The target is a phage-associated protein from Pseudomonadota.

Target sequence: MPSSVDVAKFFLAQSNEEAGDLVSNLKLQKLVYYAQGFHLAVYDQPLFDDVIEAWTHGPVVPTVYHHYKAYGSGSIPAPADFNLEVFRPEQVELLNEVQQIYGQYSAWRLREMTHEEAPWRDHFKAGEMSREIPAESMQRFFKTLVN

Starting minibinder sequence: MVLSKEQQDKVVEIVEDFLKPRLSEPHRDYEIDALKIFLEEKNGNVTLLELADANAGNFSDTKGLVDLVKKIGSDVIEPVSDEEALEMIKKARQ

Predicted complex (target, then binder):
């Protein structure tokens, strides 16, 4: 089973090479979130075991956030030590599709999209920290996108 | 109006001051980073309504958000009344 940081490294390796777009911590959180959601919908299993929380600007994987927080608001470079072999072939295919569809959007646009979707909207409350987004809520929503 | 870099920095400073009593780390750092990203993506081309919307989720109290919107308005963009700030907040929370 890959870690949430392995998934983040996948997106950092792909996004920096193909798009020329800067990948901020904000954008990275959304890509990792969408990857988990689609994996739950397609395979009925999580891609990674780390929790996802509802923060003000959409879903956050705190483990990934803390791993990259030193970059602040800046771009995160491509990883020097990325290992694609931690993923199964079908997981790589899913991650490539997530990158193709969602990687085209800016960080703030992705943030706006998550605000309109049930997993974040149902579990966020203004002025509250760190409410967990249940995997079941994510699976339920993301199944509507694949059907 | 397009905010200069100095005006963007002032917006960030104002928001950080308002968030200090409301958020602890890591959430405050993430909020400030997200605000900087928003301002950068817009090249400073932002409205007071957009700034109210960006910050609405950090406030459980309407008074605090009104005070923030008015402070940003008076110091950076343009002064707004209590009624104008309240209207922006109602739109942001829809």
């Amino acid at each position: 089973m890959p870690s949430s940081v392995d998934v983040a490294k996948f997106f950092l390796a792909q996004s920096n090479e193909e798009a020329g777009d800067l990948v901020s911590n904000l954008k990275l959180q959304k890509l990792v979130y969408y990857a988990q959601g689609f994996h739950l919908a397609v395979y009925d299993q999580p891609l990674f075991d780390d929790v996802i929380e509802a923060w003000t600007h959409g879903p956050v994987v705190p483990t990934v956030y803390h791993h990259y927080k030193a970059y602040g608001s800046g771009s995160i470079p491509a990883p020097a030590d990325f290992n694609l072999e931690v993923f199964r072939p079908e997981q790589v295919e899913l991650l490539n599709e997530v990158q193709q569809i969602y990687g085209q959007y800016s960080a703030w646009r992705l943030r706006e999209m998550t605000h309109e979707e049930a997993p974040w909207r149902d579990h966020f409350k203004a002025g509250e920290m760190s409410r967990e987004i249940p995997a079941e809520s994510m699976q339920r929503f993301f199944k509507t996108l694949v059907n | 109006m397009v905010l200069s870099k100095e005006q963007q920095d002032k917006v960030v400073e104002i928001v950080e001051d308002f968030l200090k009593p409301r958020l602890s780390e890591p959430h405050r750092d993430y909020e400030i980073d997200a605000l900087k990203i928003f301002l950068e993506e817009k090249n400073g081309n932002v409205t007071l309504l957009e700034l109210a919307d960006a910050n609405a989720g950090n406030f459980s109290d309407t008074k605090g958000l009104v005070d923030l919107v008015k402070k940003i308005g008076s110091d950076v963009i343009e002064p707004v009344s209590d009624e104008e700030a309240l209207e922006m907040i109602k739109k942001a929370r829809q």

However plausible they seem, the structures and binding effects described here are computed predictions, not measurements.

The first step combines the binder mutations Pro26Ala and Ala56Val, and predicted affinity is essentially unchanged. Pro26, in helix 2, rests against the target's Trp55, Tyr65 and His66, whereas alanine has no lasting contact. In helix 3, Ala56 only grazes target Ala126, and valine finds no stable partner. The proline's packing therefore appears dispensable. The starting design remains the parent sequence.

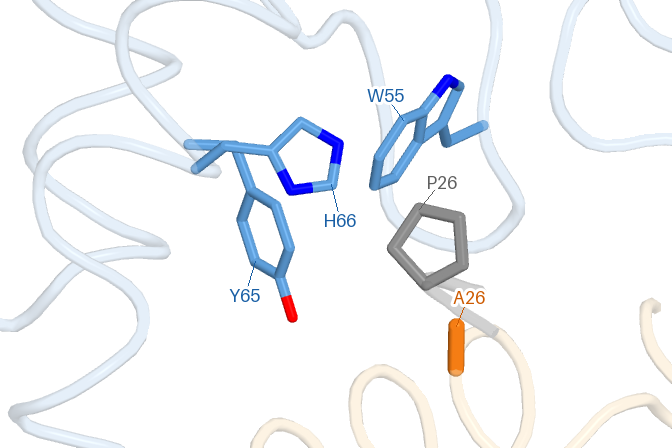
Pro26Ala is shown with the old side chain in gray, the new one in orange, and target Trp55, Tyr65 and His66 in blue. These views use one predicted model apiece and draw its polar contacts as dashes; some don't hold up in repeat predictions, and the text doesn't count them.

Phe38Pro, in helix 2, has a strongly negative predicted effect. Both side chains meet target Trp108, but farther along the interface binder His27 loses its contacts with target Trp55 and Ser130. Proline lacks a backbone amide hydrogen and probably distorts the helix, besides offering less surface than phenylalanine. The mutation is discarded.

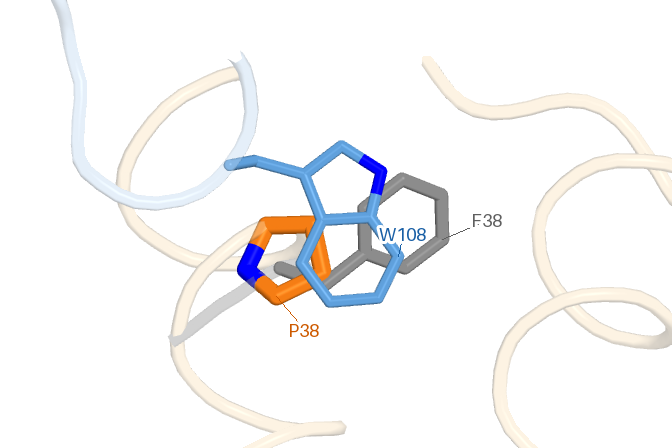
Phe38Pro is shown beside target Trp108.

With Ala34Lys, also in helix 2, predicted affinity decreases sharply. Alanine sits against target His57; lysine additionally reaches target Leu26 and forms a backbone hydrogen bond to target Trp108. Meanwhile, binder Pro26 loses contact with target Tyr65 and His66. A long, charged side chain may be too costly to accommodate here despite its added contacts, and alanine stays.

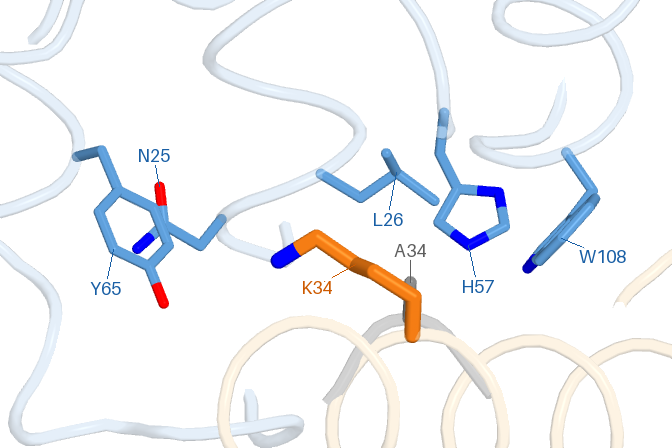
Ala34Lys is shown among target Asn25, Leu26, His57, Tyr65 and Trp108.

Glu41Gln is predicted to impair binding. From helix 2, the glutamate hydrogen-bonds to target Ser106 and to the backbone of target Ala107 and Trp108. Glutamine loses the Ala107 bond, and the salt bridge from binder Asp53 to target Arg111 also disappears. A carboxylate likely suits the backbone amides at the start of this target helix better than a neutral side chain does. Glu41 is retained.

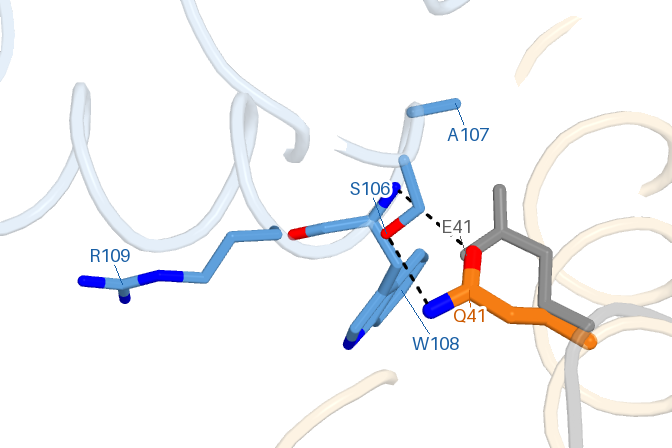
Glu41Gln is shown with target Ser106, Ala107, Trp108 and Arg109.

Pairing Pro26Met with Ala54Ile gives a design comparable to the parent sequence by the score. Methionine keeps the proline's contacts with target Trp55 and His66, though not Tyr65. Isoleucine, in helix 3, lies against target Trp108 just as alanine does. The extra hydrophobic bulk brings no evident benefit, and neither mutation is kept.

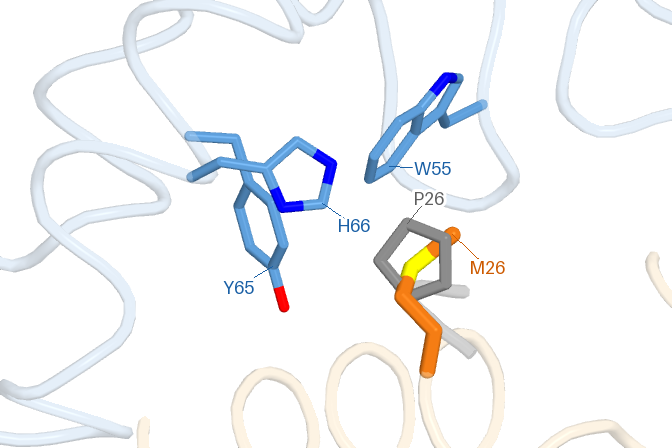
Pro26Met is shown near target Trp55, Tyr65 and His66.

The next step is Pro26Asp, and predicted affinity increases. Aspartate gives up the packing against target Trp55 but stays beside His66, adding a backbone hydrogen bond to target Tyr65 and a salt bridge to target Lys69. Binder Asp29 also pairs with that lysine, and binder Tyr30 reaches target Gln29, although the bridge to target Arg111 is lost. Since the alanine and methionine variants bring no gain, charge complementarity is the likely explanation. Pro26Asp enters the parent sequence.

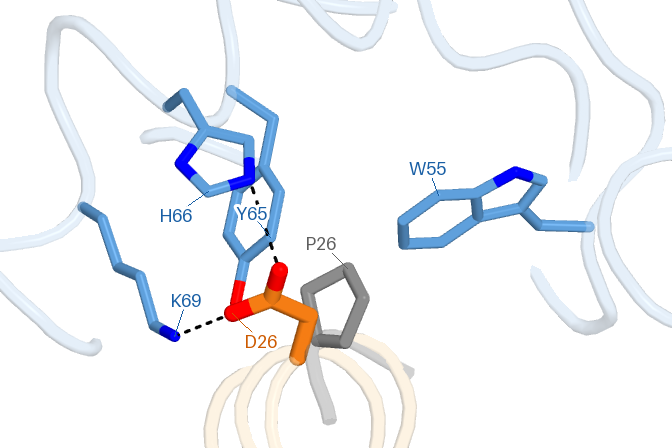
Pro26Asp is shown with target Trp55, Tyr65, His66 and Lys69.

Together, Tyr30Phe and Glu31Thr in helix 2 have a neutral predicted effect. Phenylalanine preserves the ring's packing against target Leu26, Gln29, Trp55, Val60 and Tyr65 and adds Asn25, but loses the hydrogen bonds to target Lys30 and Tyr65. Glu31 touches target Thr56 and hydrogen-bonds to His57, while threonine simply leans on that histidine. The ring at position 30 may matter more than its hydroxyl, though the mutations could offset each other. Neither is adopted.

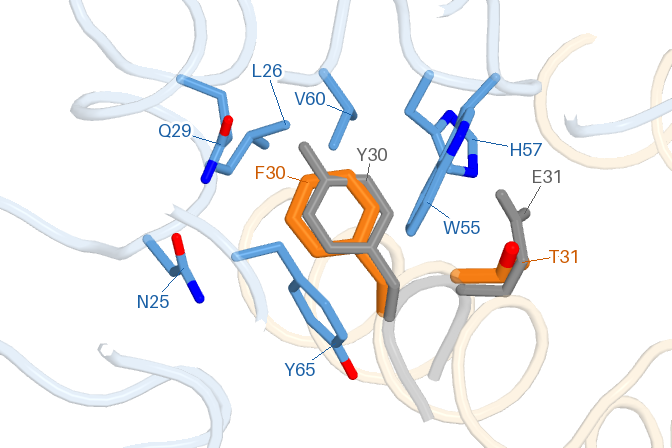
Tyr30Phe and Glu31Thr are shown with target residues including Leu26, Trp55, His57 and Tyr65.

Phe38Leu is inferior to the parent sequence by the score. Leucine still meets target Trp108, but binder Ala54 loses contact with that tryptophan, and binder Glu41 loses its hydrogen bond to target Ser106. In this background, the smaller side chain may loosen the surrounding fit. The parent sequence stands.

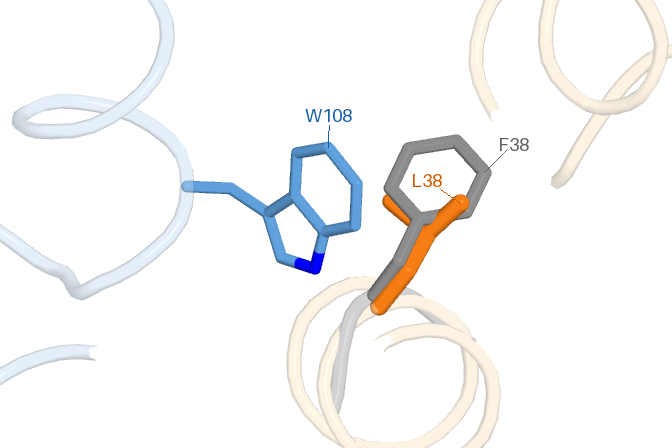
Phe38Leu is shown next to target Trp108.

Leu23Phe, in the loop before helix 2, leaves predicted affinity about where it is. Leucine packs against target Met129, whereas phenylalanine merely brushes target Gly127. Binder Tyr30 picks up contacts with target Met129 and His57 as binder His27 loses those with target Trp55 and Ser130. These exchanges may balance out, and leucine stays.

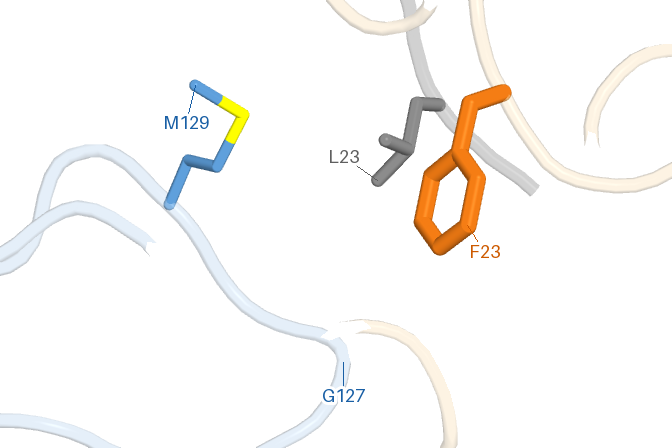
Leu23Phe is shown near target Gly127 and Met129.

Glu31Ser combined with Phe38Leu is predicted to improve binding. Serine only skims target Thr56 and His57, giving up the glutamate's packing and hydrogen bond, while leucine maintains the contact with target Trp108. Binder Asp26 gains packing against target Tyr65, and binder Asp29 lets go of target Lys69. Because Phe38Leu alone is unfavorable in the same parent sequence, the gain points to Glu31Ser, at least alongside Leu38. The contacts do not readily explain it; serine may relieve crowding or the cost of burying a charge. Both mutations join the parent sequence.

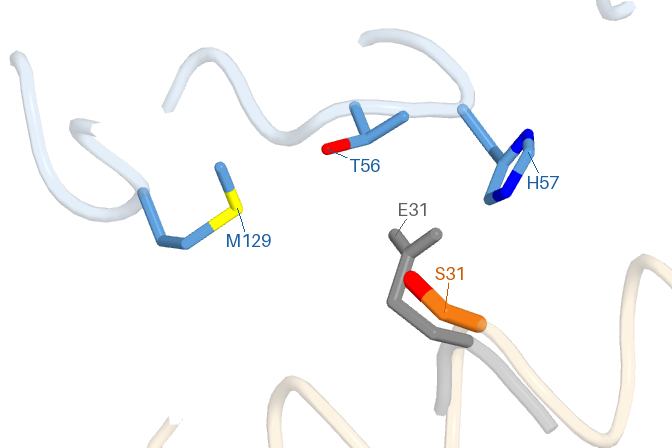
Glu31Ser is shown with target Thr56, His57 and Met129.

For Glu40Ser with Leu65Gln, the predicted effect is negligible. These binder positions, in helices 2 and 4, have no persistent contact with the target before or after mutation, which is consistent with the result. Neither change is carried forward.

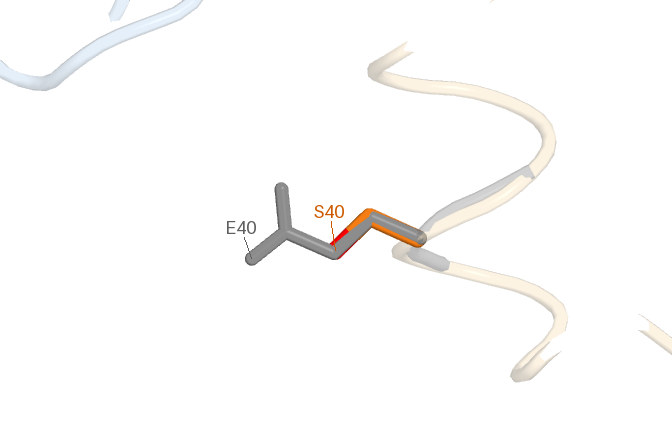
Glu40Ser is shown with no target residue close enough to draw.

The step joining Tyr30Arg and Ala34Val is far inferior by the score. Arginine keeps contact with target Trp55 and Tyr65 but loses Leu26, Gln29 and Val60, along with the hydrogen bond to target Lys30. Valine extends the alanine's reach from target His57 to Leu26 and Trp108. Replacing a well-packed ring with a positive charge near a lysine is plausibly costly, but crowding at position 34 could also contribute. Both mutations are dropped.

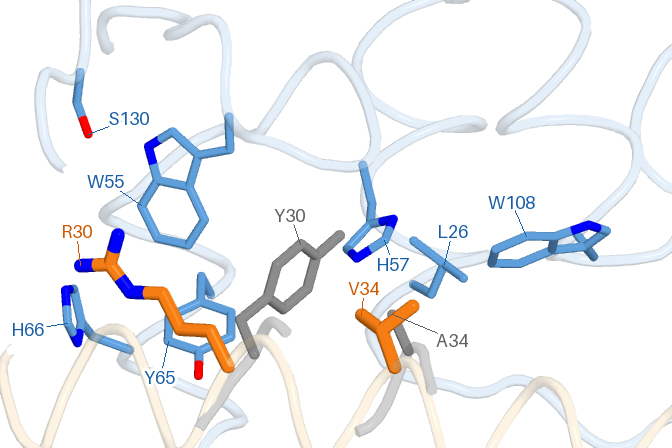
Tyr30Arg and Ala34Val are shown with target residues including Leu26, Trp55, His57, Tyr65 and Trp108.

Pro21Ser and Asp75Glu together make no appreciable difference to predicted binding. They lie in binder helices 1 and 4, where neither the old nor the new residues engage the target in a sustained way. The parent sequence is unchanged.

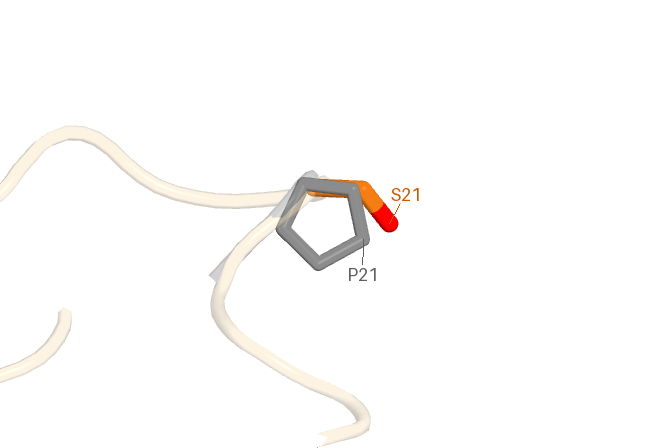
Pro21Ser is shown with no target residue within drawing range.

Ile37Val, in helix 2, is about level with the parent sequence by the score. Valine preserves the contacts with target Leu26 and Ser73. Binder Ala34 now also touches that leucine, while binder Asp33 loses a hydrogen bond to the backbone of that serine. Either branched side chain seems adequate, and isoleucine remains.

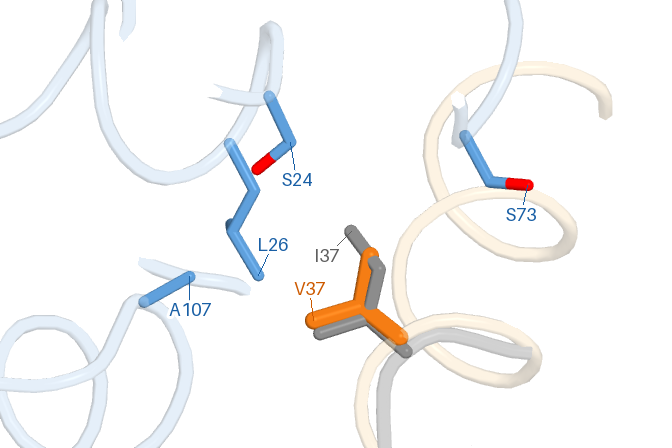
Ile37Val is shown among target Ser24, Leu26, Ser73 and Ala107.

When Ser31Lys and Ala54Phe are introduced together, predicted affinity decreases greatly. Lysine, like serine, makes only glancing contact with target Thr56. Phenylalanine keeps the alanine's contact with target Trp108 and extends to His57, while binder Leu23 and Asp26 lose hold of target Met129 and Tyr65, respectively. Added bulk may shift the binder, or the new charge may be poorly accommodated; this step cannot separate the two. Neither mutation is retained.

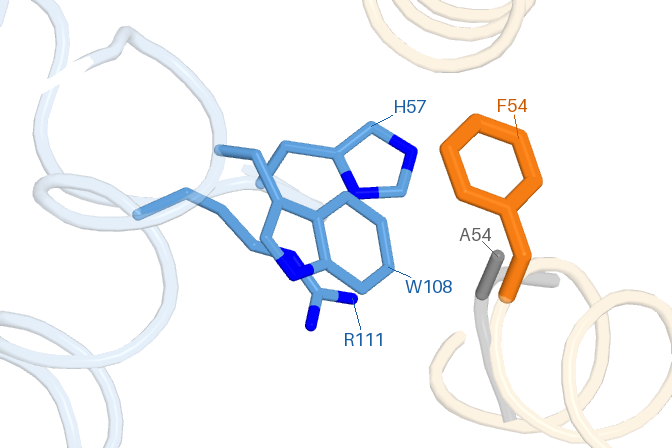
Ala54Phe is shown with target His57, Trp108 and Arg111.

Asp53Pro with Asn58Ile, both in helix 3, has a negative predicted effect. Proline loses the aspartate's faint contact with target Arg111. Isoleucine packs against target Thr56 and Phe124 but cannot reproduce the asparagine's hydrogen bond to Thr56. The backbone bond between binder Gly57 and target Gly127 disappears too. Helix distortion and lost polar contacts are both possible causes, and the pair is set aside.

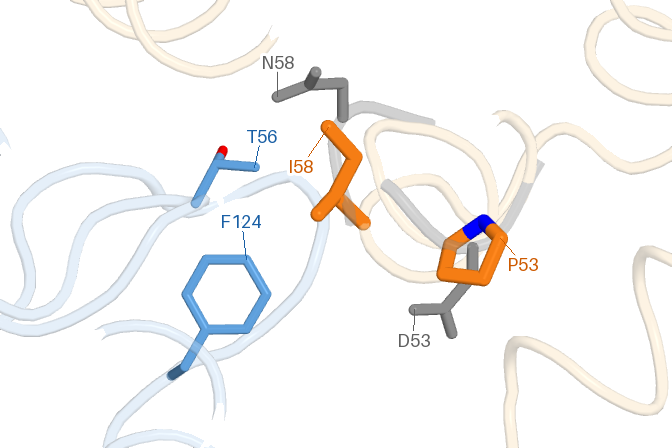
Asn58Ile and Asp53Pro are shown with target Thr56 and Phe124, the old binder laid onto the new pose.

Phe59Val, in the loop after helix 3, leaves predicted affinity much the same. Either residue only grazes target Ala126 and Gly127. Binder Asp53 regains its salt bridge to target Arg111, and the backbone of binder Ala54 hydrogen-bonds to target His57, without a net benefit. Phenylalanine is kept.

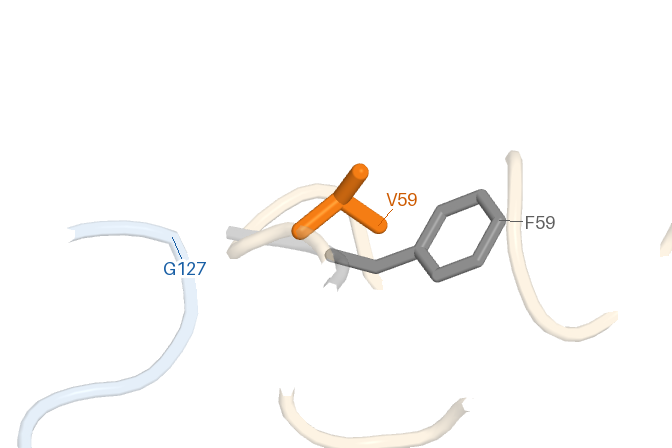
Phe59Val is shown beside target Gly127.

The best design overall carries Pro26Asp, Glu31Ser and Phe38Leu. It is far superior to the starting design by the score, and its interface is predicted with confidence.

Final sequence: MVLSKEQQDKVVEIVEDFLKPRLSEDHRDYSIDALKILLEEKNGNVTLLELADANAGNFSDTKGLVDLVKKIGSDVIEPVSDEEALEMIKKARQ

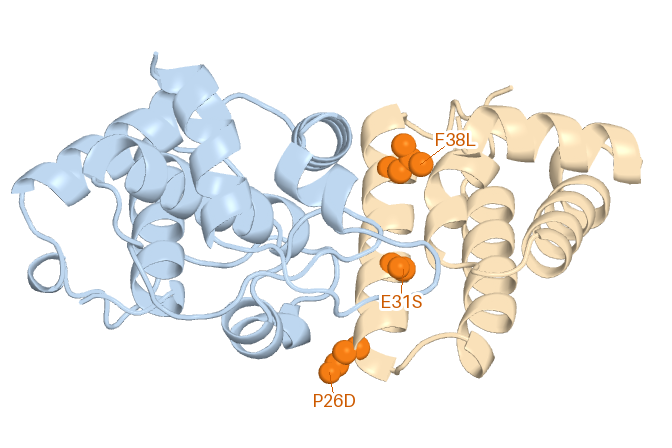
The final complex is shown with the target in pale blue, the binder in pale orange, and the side chains that differ from the start as orange spheres.

The predictions favor a binder that carries most of its interface on an intact helix 2. That helix is best served by aspartate at position 26 facing target Lys69, an aromatic ring at 30 among target Leu26, Trp55, Val60 and Tyr65, and glutamate at 41 against target Ser106 and the adjoining backbone. Small residues appear to suit the area around target His57, with alanine at binder position 34 and serine at 31, the latter tested only with Leu38. Hydrophobic side chains at binder positions 37 and 38 cover target Leu26 and Trp108. Helix 3 adds support through Ala54 against target Trp108, Gly57 bonded to target Gly127, and Asn58 bonded to target Thr56.

In the binder, the predictions argue against proline at 38, lysine at 34, glutamine at 41, and leucine at 38 while Glu31 remains. They also disfavor Tyr30Arg with Ala34Val, Ser31Lys with Ala54Phe, and Asp53Pro with Asn58Ile, although each mutation's share is unresolved. The tested changes at the rim or away from the interface do little, and matching charge and size to each site appears to count for more than simply adding contacts.